An aspartate on an exposed β-strand sits in the middle of this site, with tyrosines, an isoleucine and a leucine on the surrounding sheet and charged residues around the rim. It belongs to a bacterial SiaC family regulatory phosphoprotein domain-containing protein, the target for a 126-residue nanobody.

Target sequence: MNLFLIESSETTPQIRFDEEAHYLEIIGESYPENTAKFYNPLFDRITQYLATPGGKKLAVDLLLAYFNSSSLKVFMNLFDLLNEAAKKGAAIEVNWYFEAGNDLSQEYGLEFKEDLDALRFSVLQKEG

Starting nanobody: DVQLVESGGGLVQAGGSLRLSCAASGFTISTQLMYWGRQAPGKGREWVSGIRGSIGATAYASSVKGRFTISRDNAKNTLYLQMNNLKPEDTALYYCVKNDDYFWDSLQQLNESAYWGQGTQVTVSS

Predicted structure:
């Protein structure tokens, strides 16, 4: 089982990447003290995954109640990485969820979507 | 080791409601892709509703959207399907399904490597 798991903290989201199930989820709030230190291990793991034969598909769910500008750049870089893999034929879907009333998260999701030409990217209201 | 046991089916009049349960053992459902499928007499198997991930994201077949609600109780390791405003067309053997992956595209077709329960019969009379 190739499971990459980081539990949430007051300033960092939960990250769960199950490579055997082709599934990545990022849930919570993101304003880490050292953004690169927190996110680089995830990027390393995703890059390795995409280079394997099993890395031809991936489902990604994100639910971020709040995030700072350094995290915004991380998410842009993540989606660019996935968009490039999609251009090469990988079947990747990204679902950016926002809670009812979180207009800012919705607006950021729509802005991410505008810049992605190959990646399936959906901005969805989380029900319940 | 994986077991899925469906219950809660029965005979109900059109417009009625039923709640299906699926008790899972051998794994923890809390983050898995779980879904309900069904098979009507003389027809192929049809995907009905799914739930996945810690987020609990849900999806529904167009034929049941607005009438059915999928949910889970992680403490009881149990999946539910609340079925409201039932129609004769909903008559089927309903299956609880554990999927091997989390990919949403497989929710529109049943995954060949998924684990299946034995099913619970729902019969809706007119």
């Amino acid at each position: 089982m190739n499971l990459f798991l980081i539990e949430s903290s007051e300033t960092t989201p939960q990250i769960r990447f199950d490579e055997e199930a082709h599934y990545l989820e990022i849930i919570g709030e993101s304003y880490p003290e050292n953004t690169a230190k927190f996110y680089n291990p995830l990027f390393d793991r995703i890059t390795q995954y995409l280079a394997t034969p099993g890395g031809k598909k991936l489902a990604v769910d994100l639910l971020l109640a709040y995030f700072n500008s350094s995290s915004l750049k991380v998410f842009m870089n993540l989606f660019d990485l996935l968009n490039e893999a999609a251009k090469k034929g990988a079947a990747i879907e990204v679902n950016w969820y926002f809670e009812a009333g979180n207009d800012l998260s919705q607006e950021y999701g729509l802005e991410f979507k505008e810049d992605l030409d190959a990646l399936r990217f959906s901005v969805l209201q989380k029900e319940g | 080791d994986v077991q899925l046991v469906e219950s809660g089916g029965g005979l109900v009049q059109a417009g009625g409601s039923l709640r299906l349960s699926c008790a899972a053992s051998g794994f923890t459902i809390s983050t898995q892709l779980m879904y309900w499928g069904r098979q009507a007499p003389g027809k192929g198997r049809e995907w009905v509703s799914g739930i996945r991930g810690s987020i609990g994201a849900t999806a529904y077949a167009s034929s049941v959207k607005g009438r059915f609600t999928i949910s889970r109780d992680n403490a009881k390791n149990t999946l539910y399907l609340q079925m409201n405003n039932l129609k004769p067309e909903d008559t089927a053997l309903y299956y609880c399904v554990k999927n091997d992956d989390y990919f949403w595209d497989s929710l529109q077709q049943l995954n060949e490597s998924a684990y299946w329960g034995q099913g619970t019969q729902v019969t809706v009379s007119s």

All structures and changes in binding described here are computed, and none is measured. Numbering runs sequentially along each chain, with no antibody scheme.

At the start, the binder's CDR2 reaches target Asp61 and Glu93 through Arg52, Glu25 through Ser54, and a hydrophobic patch through Ile55. CDR3 lies over target Ala21, Tyr23 and Lys57, and CDR1 meets Arg16. Each variant is built on the best design so far, the working design, and compared with it.

## Variant 1: positions 103 and 105

Within the binder, p.Phe103Ser/p.Asp105Tyr leaves predicted affinity about the same. In CDR3, Phe103 rests against target Lys57, Leu58, Ala59, Ala91 and Glu93, whereas serine only hydrogen-bonds to Glu93. Tyr105 gives up a salt bridge to target Arg120, but removes a charge repulsion with Glu93, leans on that residue and hydrogen-bonds to Ser122. Gains and losses may cancel, and the working design stays.

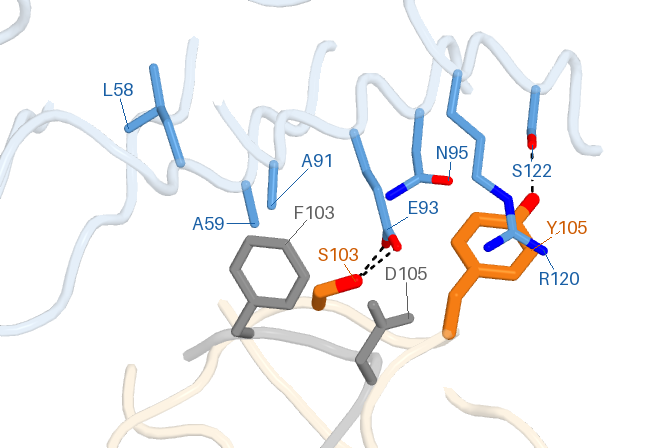
The p.Phe103Ser/p.Asp105Tyr swaps near target Glu93, Arg120 and Ser122, with old side chains gray, new ones orange and target residues blue. Only one of the repeated predictions is pictured each time, with dashes for its possible hydrogen bonds; some don't hold up in repeat predictions, and the text doesn't count them.

## Variant 2: positions 55 and 102

The binder with p.Ile55Tyr/p.Tyr102Val is a weaker predicted hit than the working design. Binder Ile55 normally fits against target Ile27, Leu63, Tyr97 and Lys126, while Tyr102 covers Ala21 and Tyr23. The variant cannot be placed reliably, so its contacts are unknown. Crowding at 55 or lost cover at 102 could be responsible.

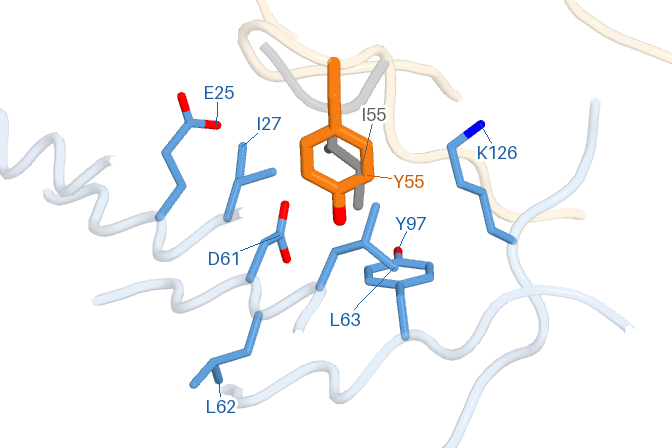
The p.Ile55Tyr swap beside target Ile27, Leu63, Tyr97 and Lys126.

## Variant 3: positions 53 and 103

The predicted consequence of p.Gly53Tyr/p.Phe103Glu is weakened binding. Binder Gly53 just grazes target Tyr23 and Glu25, perhaps leaving little room for a ring, and glutamate at 103 would bring negative charge toward target Glu93. Both explanations are inferences, since no dependable binding mode emerges.

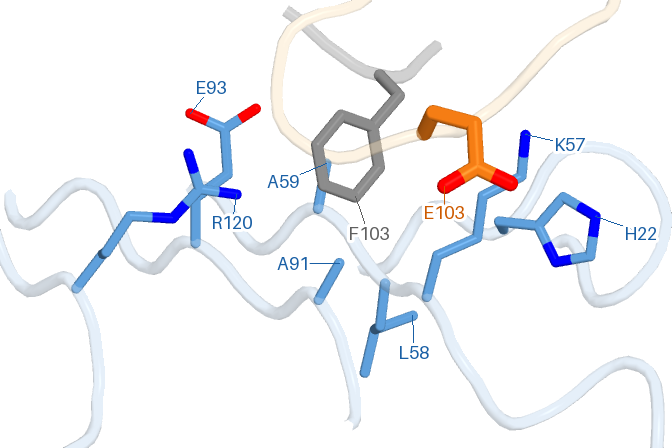
The p.Phe103Glu swap, laid onto the earlier design's pose, near target Lys57, Ala59 and Glu93.

## Variant 4: positions 32 and 103

The p.Gln32Ala/p.Phe103Gln variant, set against the working design, is predicted to be a stronger binder. Gln103 keeps the phenylalanine's contact with target Lys57, Leu58 and Ala59, and adds hydrogen bonds to the backbone of Leu58 and Ala91. An amide plausibly suits this spot because it can satisfy exposed backbone groups, which a phenyl ring cannot. Position 32 in CDR1 has no lasting target contact either way, but may still contribute. Both swaps are carried forward.

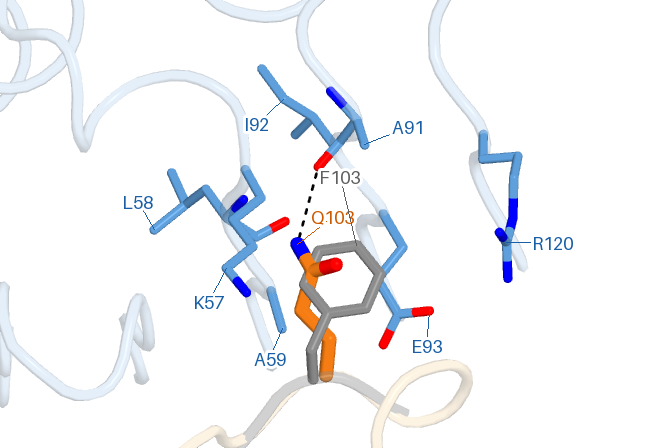
The p.Phe103Gln swap among target Lys57, Leu58, Ala59 and Ala91.

## Variant 5: positions 29 and 58

The p.Ile29Val/p.Thr58Leu variant shows better predicted binding. Binder position 29 makes no consistent contact before or after, and binder position 58, in CDR2, only brushes target Glu127 as either threonine or leucine. Gln103 even loses its hydrogen bond to the backbone of target Leu58. The contacts do not explain the gain, and both swaps join the working design.

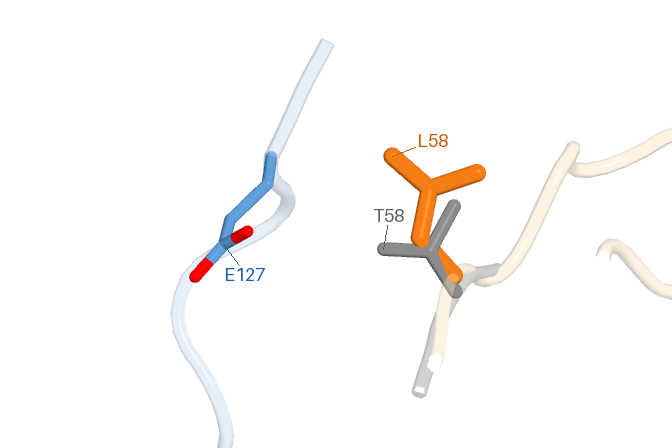
The p.Thr58Leu swap next to target Glu127.

## Variant 6: position 33

Within the binder, p.Leu33Tyr greatly increases predicted affinity. Neither side chain at this CDR1 position holds a contact with the target, and binder Asp105 loses its salt bridge to target Arg120. The swap acts alone, so the credit is its own, but the contacts offer no mechanism. The larger ring might brace the neighboring binding loops. Tyr33 is carried forward.

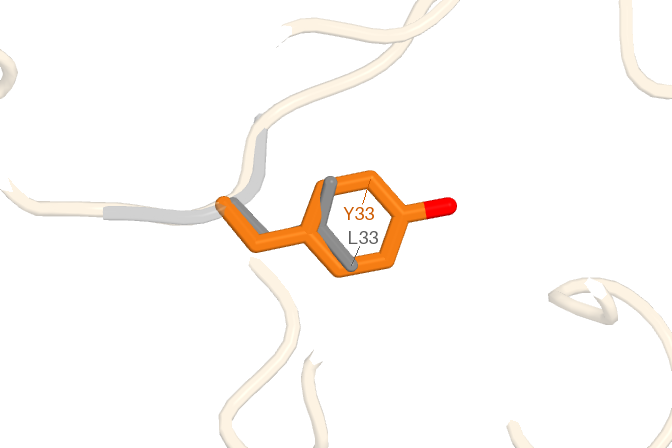
The p.Leu33Tyr swap, with no target residue close enough to be drawn.

## Variant 7: positions 55 and 101

The binder with p.Ile55Phe/p.Asp101Asn is a far weaker predicted hit. Phe55 still reaches the hydrophobic patch, but the hydrogen bonds that Ile55 now makes with target Glu25 and Lys126, involving backbone atoms, are gone. Neutral Asn101 touches target Lys57 without the aspartate's salt bridge, and binder Gln103 loses a hydrogen bond it has by now formed to the backbone of target His22. Both loops give up polar anchors, so the cost may be shared.

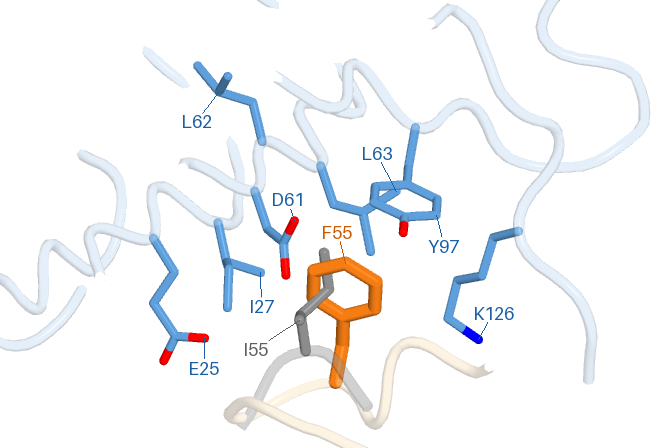
The p.Ile55Phe swap amid target Glu25, Ile27, Leu63, Tyr97 and Lys126.

## Variant 8: positions 103 and 106

The predicted consequence of p.Gln103Phe/p.Ser106Gly is greatly weakened binding. Phenylalanine regains its original spread from target Lys57 to Glu93 but cannot make the glutamine's hydrogen bond to the His22 backbone. Binder Ile55 also picks up side contact with target Lys126. The result fits a preference for the amide at 103, although Gly106, with no regular target contact, could also loosen CDR3.

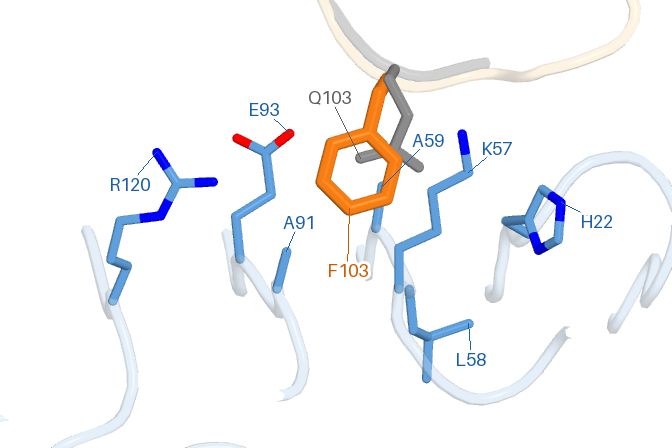
The p.Gln103Phe swap near target His22, Lys57, Ala59 and Glu93.

## Variant 9: positions 54 and 55

Set against the working design, p.Ser54Thr/p.Ile55Asn is predicted to be a far weaker binder, and its position on the target is uncertain. Binder Ser54 ordinarily hydrogen-bonds to target Gln14 and Glu25. Threonine keeps the hydroxyl but adds a branch that may crowd it, while asparagine at 55 would set a polar group against target Ile27 and Leu63.

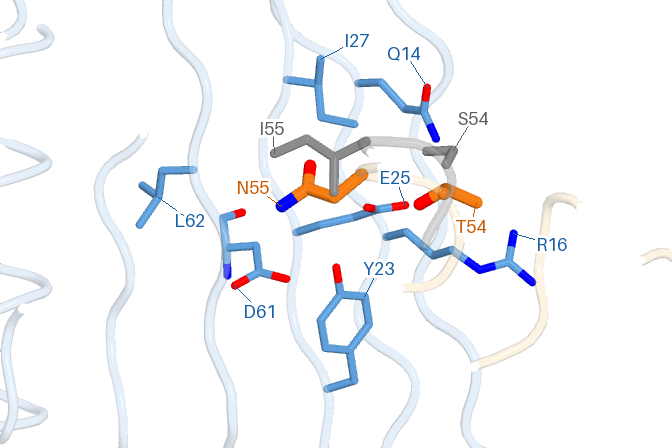
The p.Ser54Thr/p.Ile55Asn swaps, laid onto the earlier design's pose, near target Gln14, Glu25 and Ile27.

## Variant 10: positions 52 and 58

The p.Arg52Trp/p.Leu58Arg variant shows much poorer predicted binding, with no trustworthy placement. In the working design, binder Arg52 lies against target Tyr23 and forms a salt bridge with Asp61, while binder Leu58 now rests on target Glu127. Tryptophan cannot supply that bridge. An arginine near Glu127 looks complementary, but any benefit fails to rescue the pair.

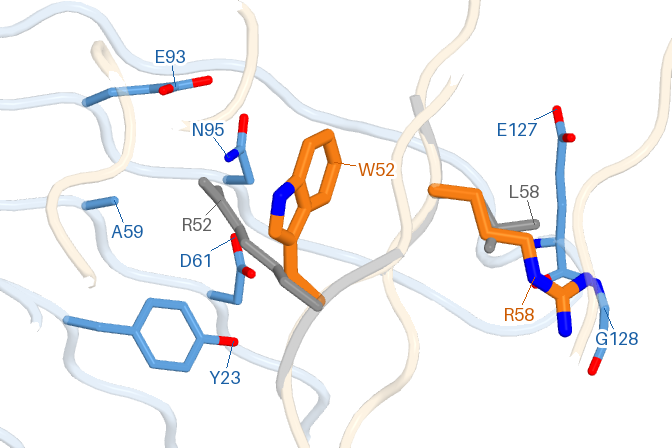
The p.Arg52Trp/p.Leu58Arg swaps, laid onto the earlier design's pose, near target Tyr23, Asp61 and Glu127.

## Variant 11: position 52

Within the binder, p.Arg52Met sharply decreases predicted affinity, and the complex again cannot be modelled with confidence. This swap isolates the arginine. Methionine is also long and flexible and could in principle lie along target Tyr23, so the likeliest loss is the charged, hydrogen-bonding tip that pairs with Asp61.

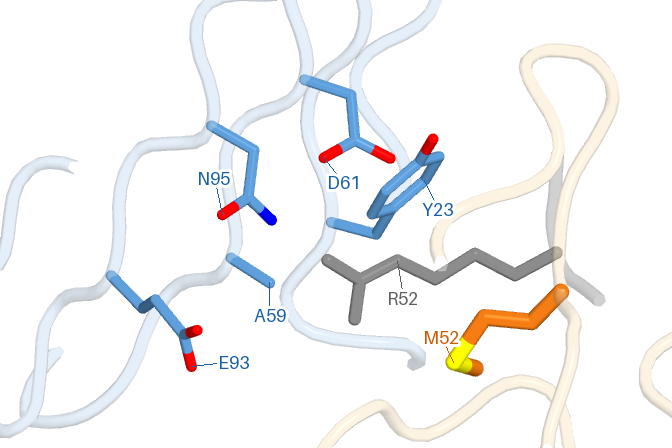
The p.Arg52Met swap facing target Tyr23, Asp61 and Glu93.

## Variant 12: positions 100 and 101

The binder with p.Asp100Trp/p.Asp101Glu is a weaker predicted hit. Trp100, for all its size, only skims target Glu20 and Ala21, as the aspartate does. Glu101 keeps the salt bridge to target Lys57 and adds contact with His22, but binder Gln103 slips off Lys57. Preserving the charge pair is not enough here, perhaps because the longer side chains shift CDR3.

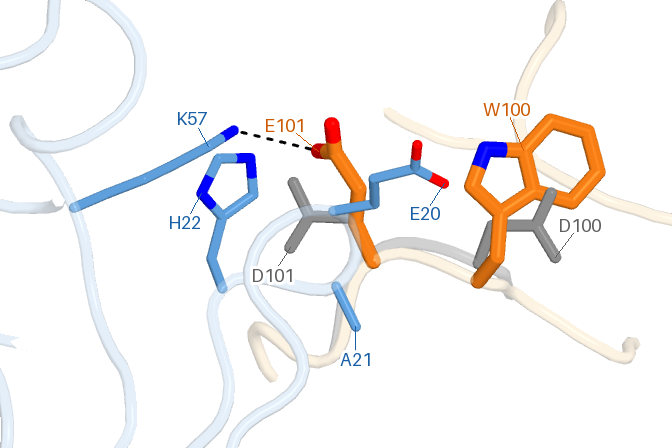
The p.Asp100Trp/p.Asp101Glu swaps near target Glu20, Ala21, His22 and Lys57.

## Variant 13: positions 31 and 52

The predicted consequence of p.Thr31Trp/p.Arg52Ala is much weaker binding, without a credible docked structure. Alanine can reach neither target Tyr23 nor Asp61 as the arginine does. Binder Thr31 normally touches target Arg16, on which a tryptophan might stack, but losing Arg52 could account for the whole result, so little is learned about position 31.

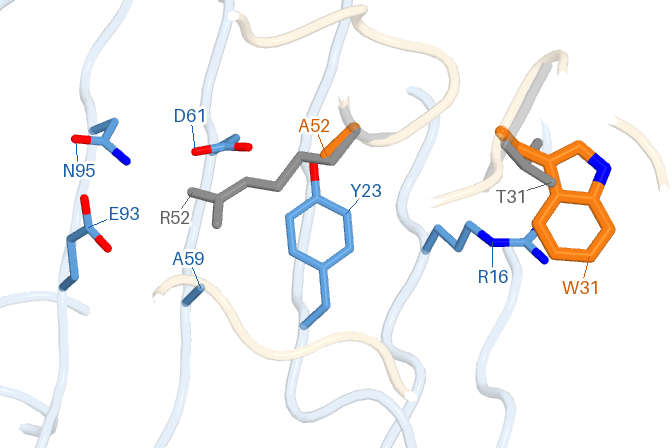
The p.Thr31Trp/p.Arg52Ala swaps, laid onto the earlier design's pose, near target Arg16, Tyr23 and Asp61.

## Variant 14: position 101

The p.Asp101Tyr variant, set against the working design, is predicted to be a weaker binder. The ring settles against target His22 and the salt bridge to Lys57 disappears. Added contact between binder Ile55 and target Lys126 does not make up for it. As a lone swap, this suggests that a carboxylate is worth more here than aromatic surface.

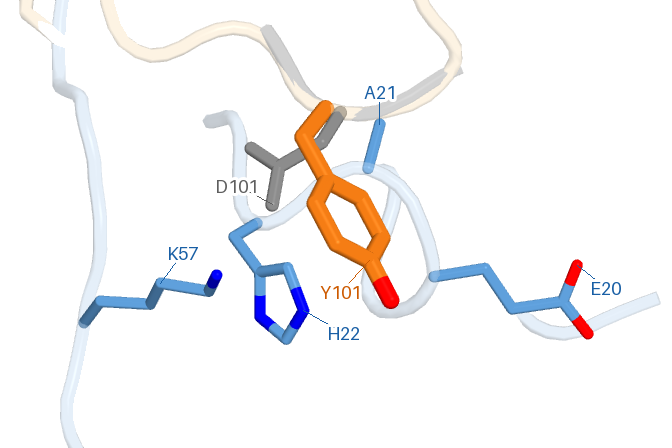
The p.Asp101Tyr swap beside target His22 and Lys57.

## Variant 15: positions 54 and 55

The p.Ser54Arg/p.Ile55Leu variant shows poorer predicted binding. Arg54 keeps the hydrogen bond to target Gln14 and the backbone one to Glu25, but drops the serine's side-chain bond to Glu25. Leu55 stays on target Ile27, Leu63 and Tyr97, losing contact with Asp61 and the hydrogen bond to Lys126, which it still touches. The fit here seems sensitive to shape as well as chemistry.

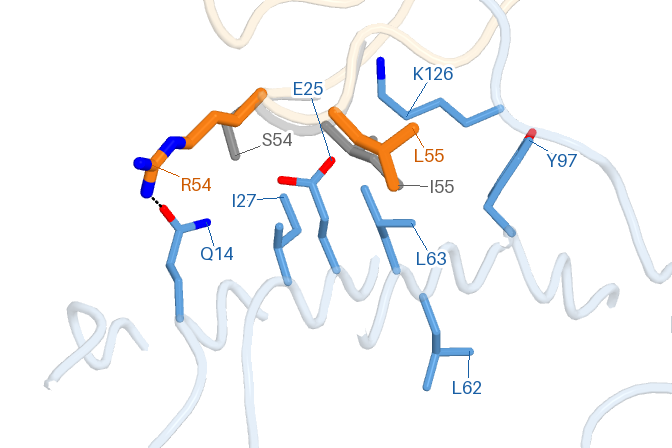
The p.Ser54Arg/p.Ile55Leu swaps near target Gln14, Glu25, Ile27 and Tyr97.

## Variant 16: positions 56 and 104

Within the binder, p.Gly56Val/p.Trp104Arg greatly decreases predicted affinity and leaves the binding mode unresolved. Binder Gly56 has only glancing contact with target Lys126 and Glu127, as does Trp104 with Glu93 and Asn95, so lost contacts explain little. Glycine may permit the CDR2 turn, and tryptophan may support CDR3.

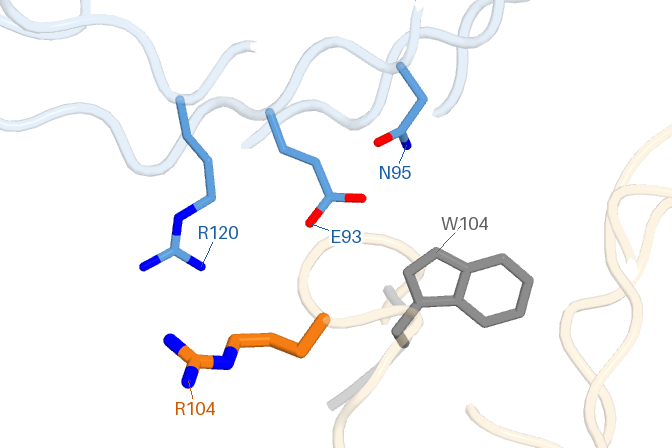
The p.Trp104Arg swap near target Glu93, Asn95 and Arg120.

## Variant 17: positions 54 and 57

The binder with p.Ser54Arg/p.Ala57Asn is a far weaker predicted hit. Asn57 retains the alanine's contact with target Tyr97 and adds hydrogen bonds to Asp61 and Tyr97, while binder Ile55 touches more of the target. However, Arg54 again lacks the side-chain bond to target Glu25 and now approaches the like charge of Arg16, which binder Thr31 no longer reaches. Repulsion, or an asparagine disturbing the surroundings of Asp61, may outweigh the added contacts.

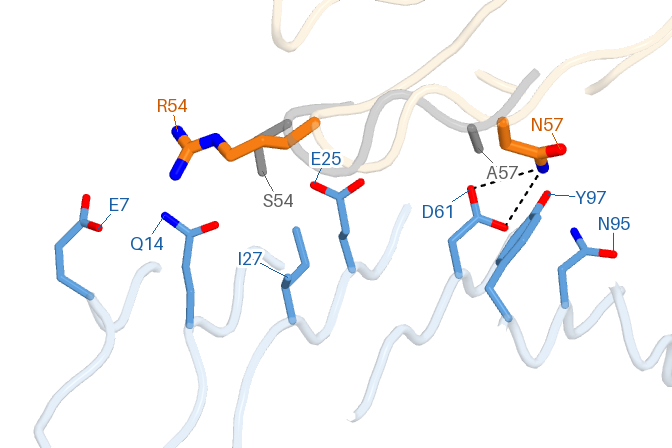
The p.Ser54Arg/p.Ala57Asn swaps near target Gln14, Glu25, Asp61 and Tyr97.

## Variant 18: positions 52 and 58

The predicted consequence of p.Arg52Leu/p.Leu58Phe is greatly weakened binding, with no reliable model of the complex. Leucine offers target Asp61 no charge, like the other replacements for binder Arg52. That loss probably masks whatever Phe58 would do against target Glu127.

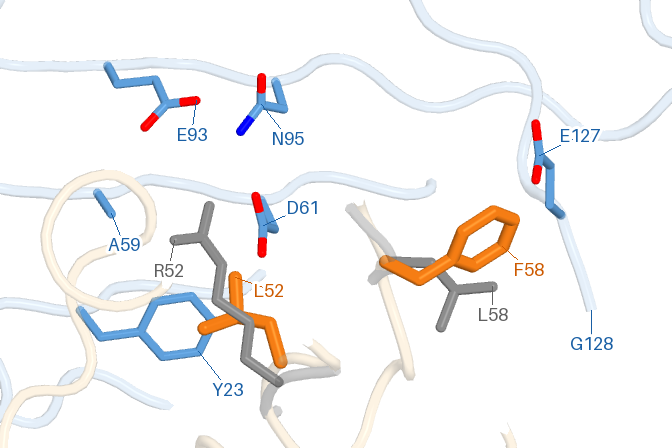
The p.Arg52Leu/p.Leu58Phe swaps, laid onto the earlier design's pose, near target Tyr23, Asp61 and Glu127.

## What the target wants

The best design overall is variant 6, carrying p.Ile29Val/p.Gln32Ala/p.Leu33Tyr/p.Thr58Leu/p.Phe103Gln. It is predicted to bind far better than the starting nanobody, with a confidently modelled interface.

Final nanobody: DVQLVESGGGLVQAGGSLRLSCAASGFTVSTAYMYWGRQAPGKGREWVSGIRGSIGALAYASSVKGRFTISRDNAKNTLYLQMNNLKPEDTALYYCVKNDDYQWDSLQQLNESAYWGQGTQVTVSS

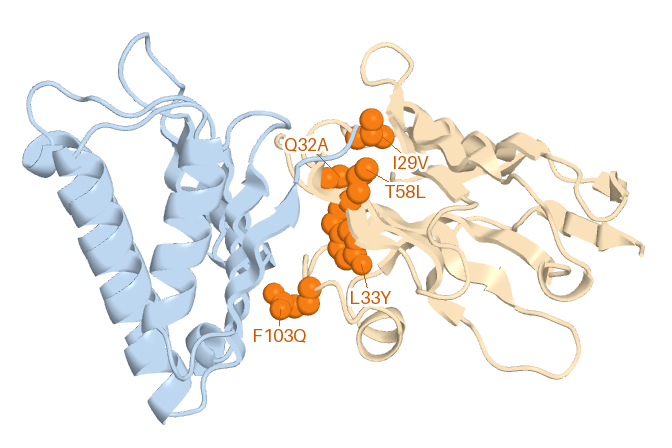
The whole final complex, with the target pale blue, the binder pale orange and side chains that differ from the start as orange spheres.

In CDR2, the predictions most clearly favor arginine at 52, paired with target Asp61 and lying against Tyr23. They also favor a small hydroxyl at 54 for target Gln14 and Glu25, and isoleucine at 55 for Ile27, Leu63 and Tyr97, though those positions change only in paired swaps. Binder Ala57 and Leu58 extend the contact to target Tyr97 and Glu127.

In CDR3, they favor aspartate at 101 for target Lys57, a tyrosine ring at 102 over Ala21 and Tyr23, and a glutamine amide at 103 that can bond to target backbone. The evidence for the last two also comes from pairs. In CDR1, Thr31 meets target Arg16, and tyrosine at 33 brings the largest predicted gain without a direct contact.

The predictions argue against removing the charge at binder position 52 or 101 and, more tentatively, against arginine at 54, aromatic or polar residues at 55, and side chains in place of Gly53 or Gly56. Added bulk and extra contacts seem poor substitutes for well-placed salt bridges and hydrogen bonds.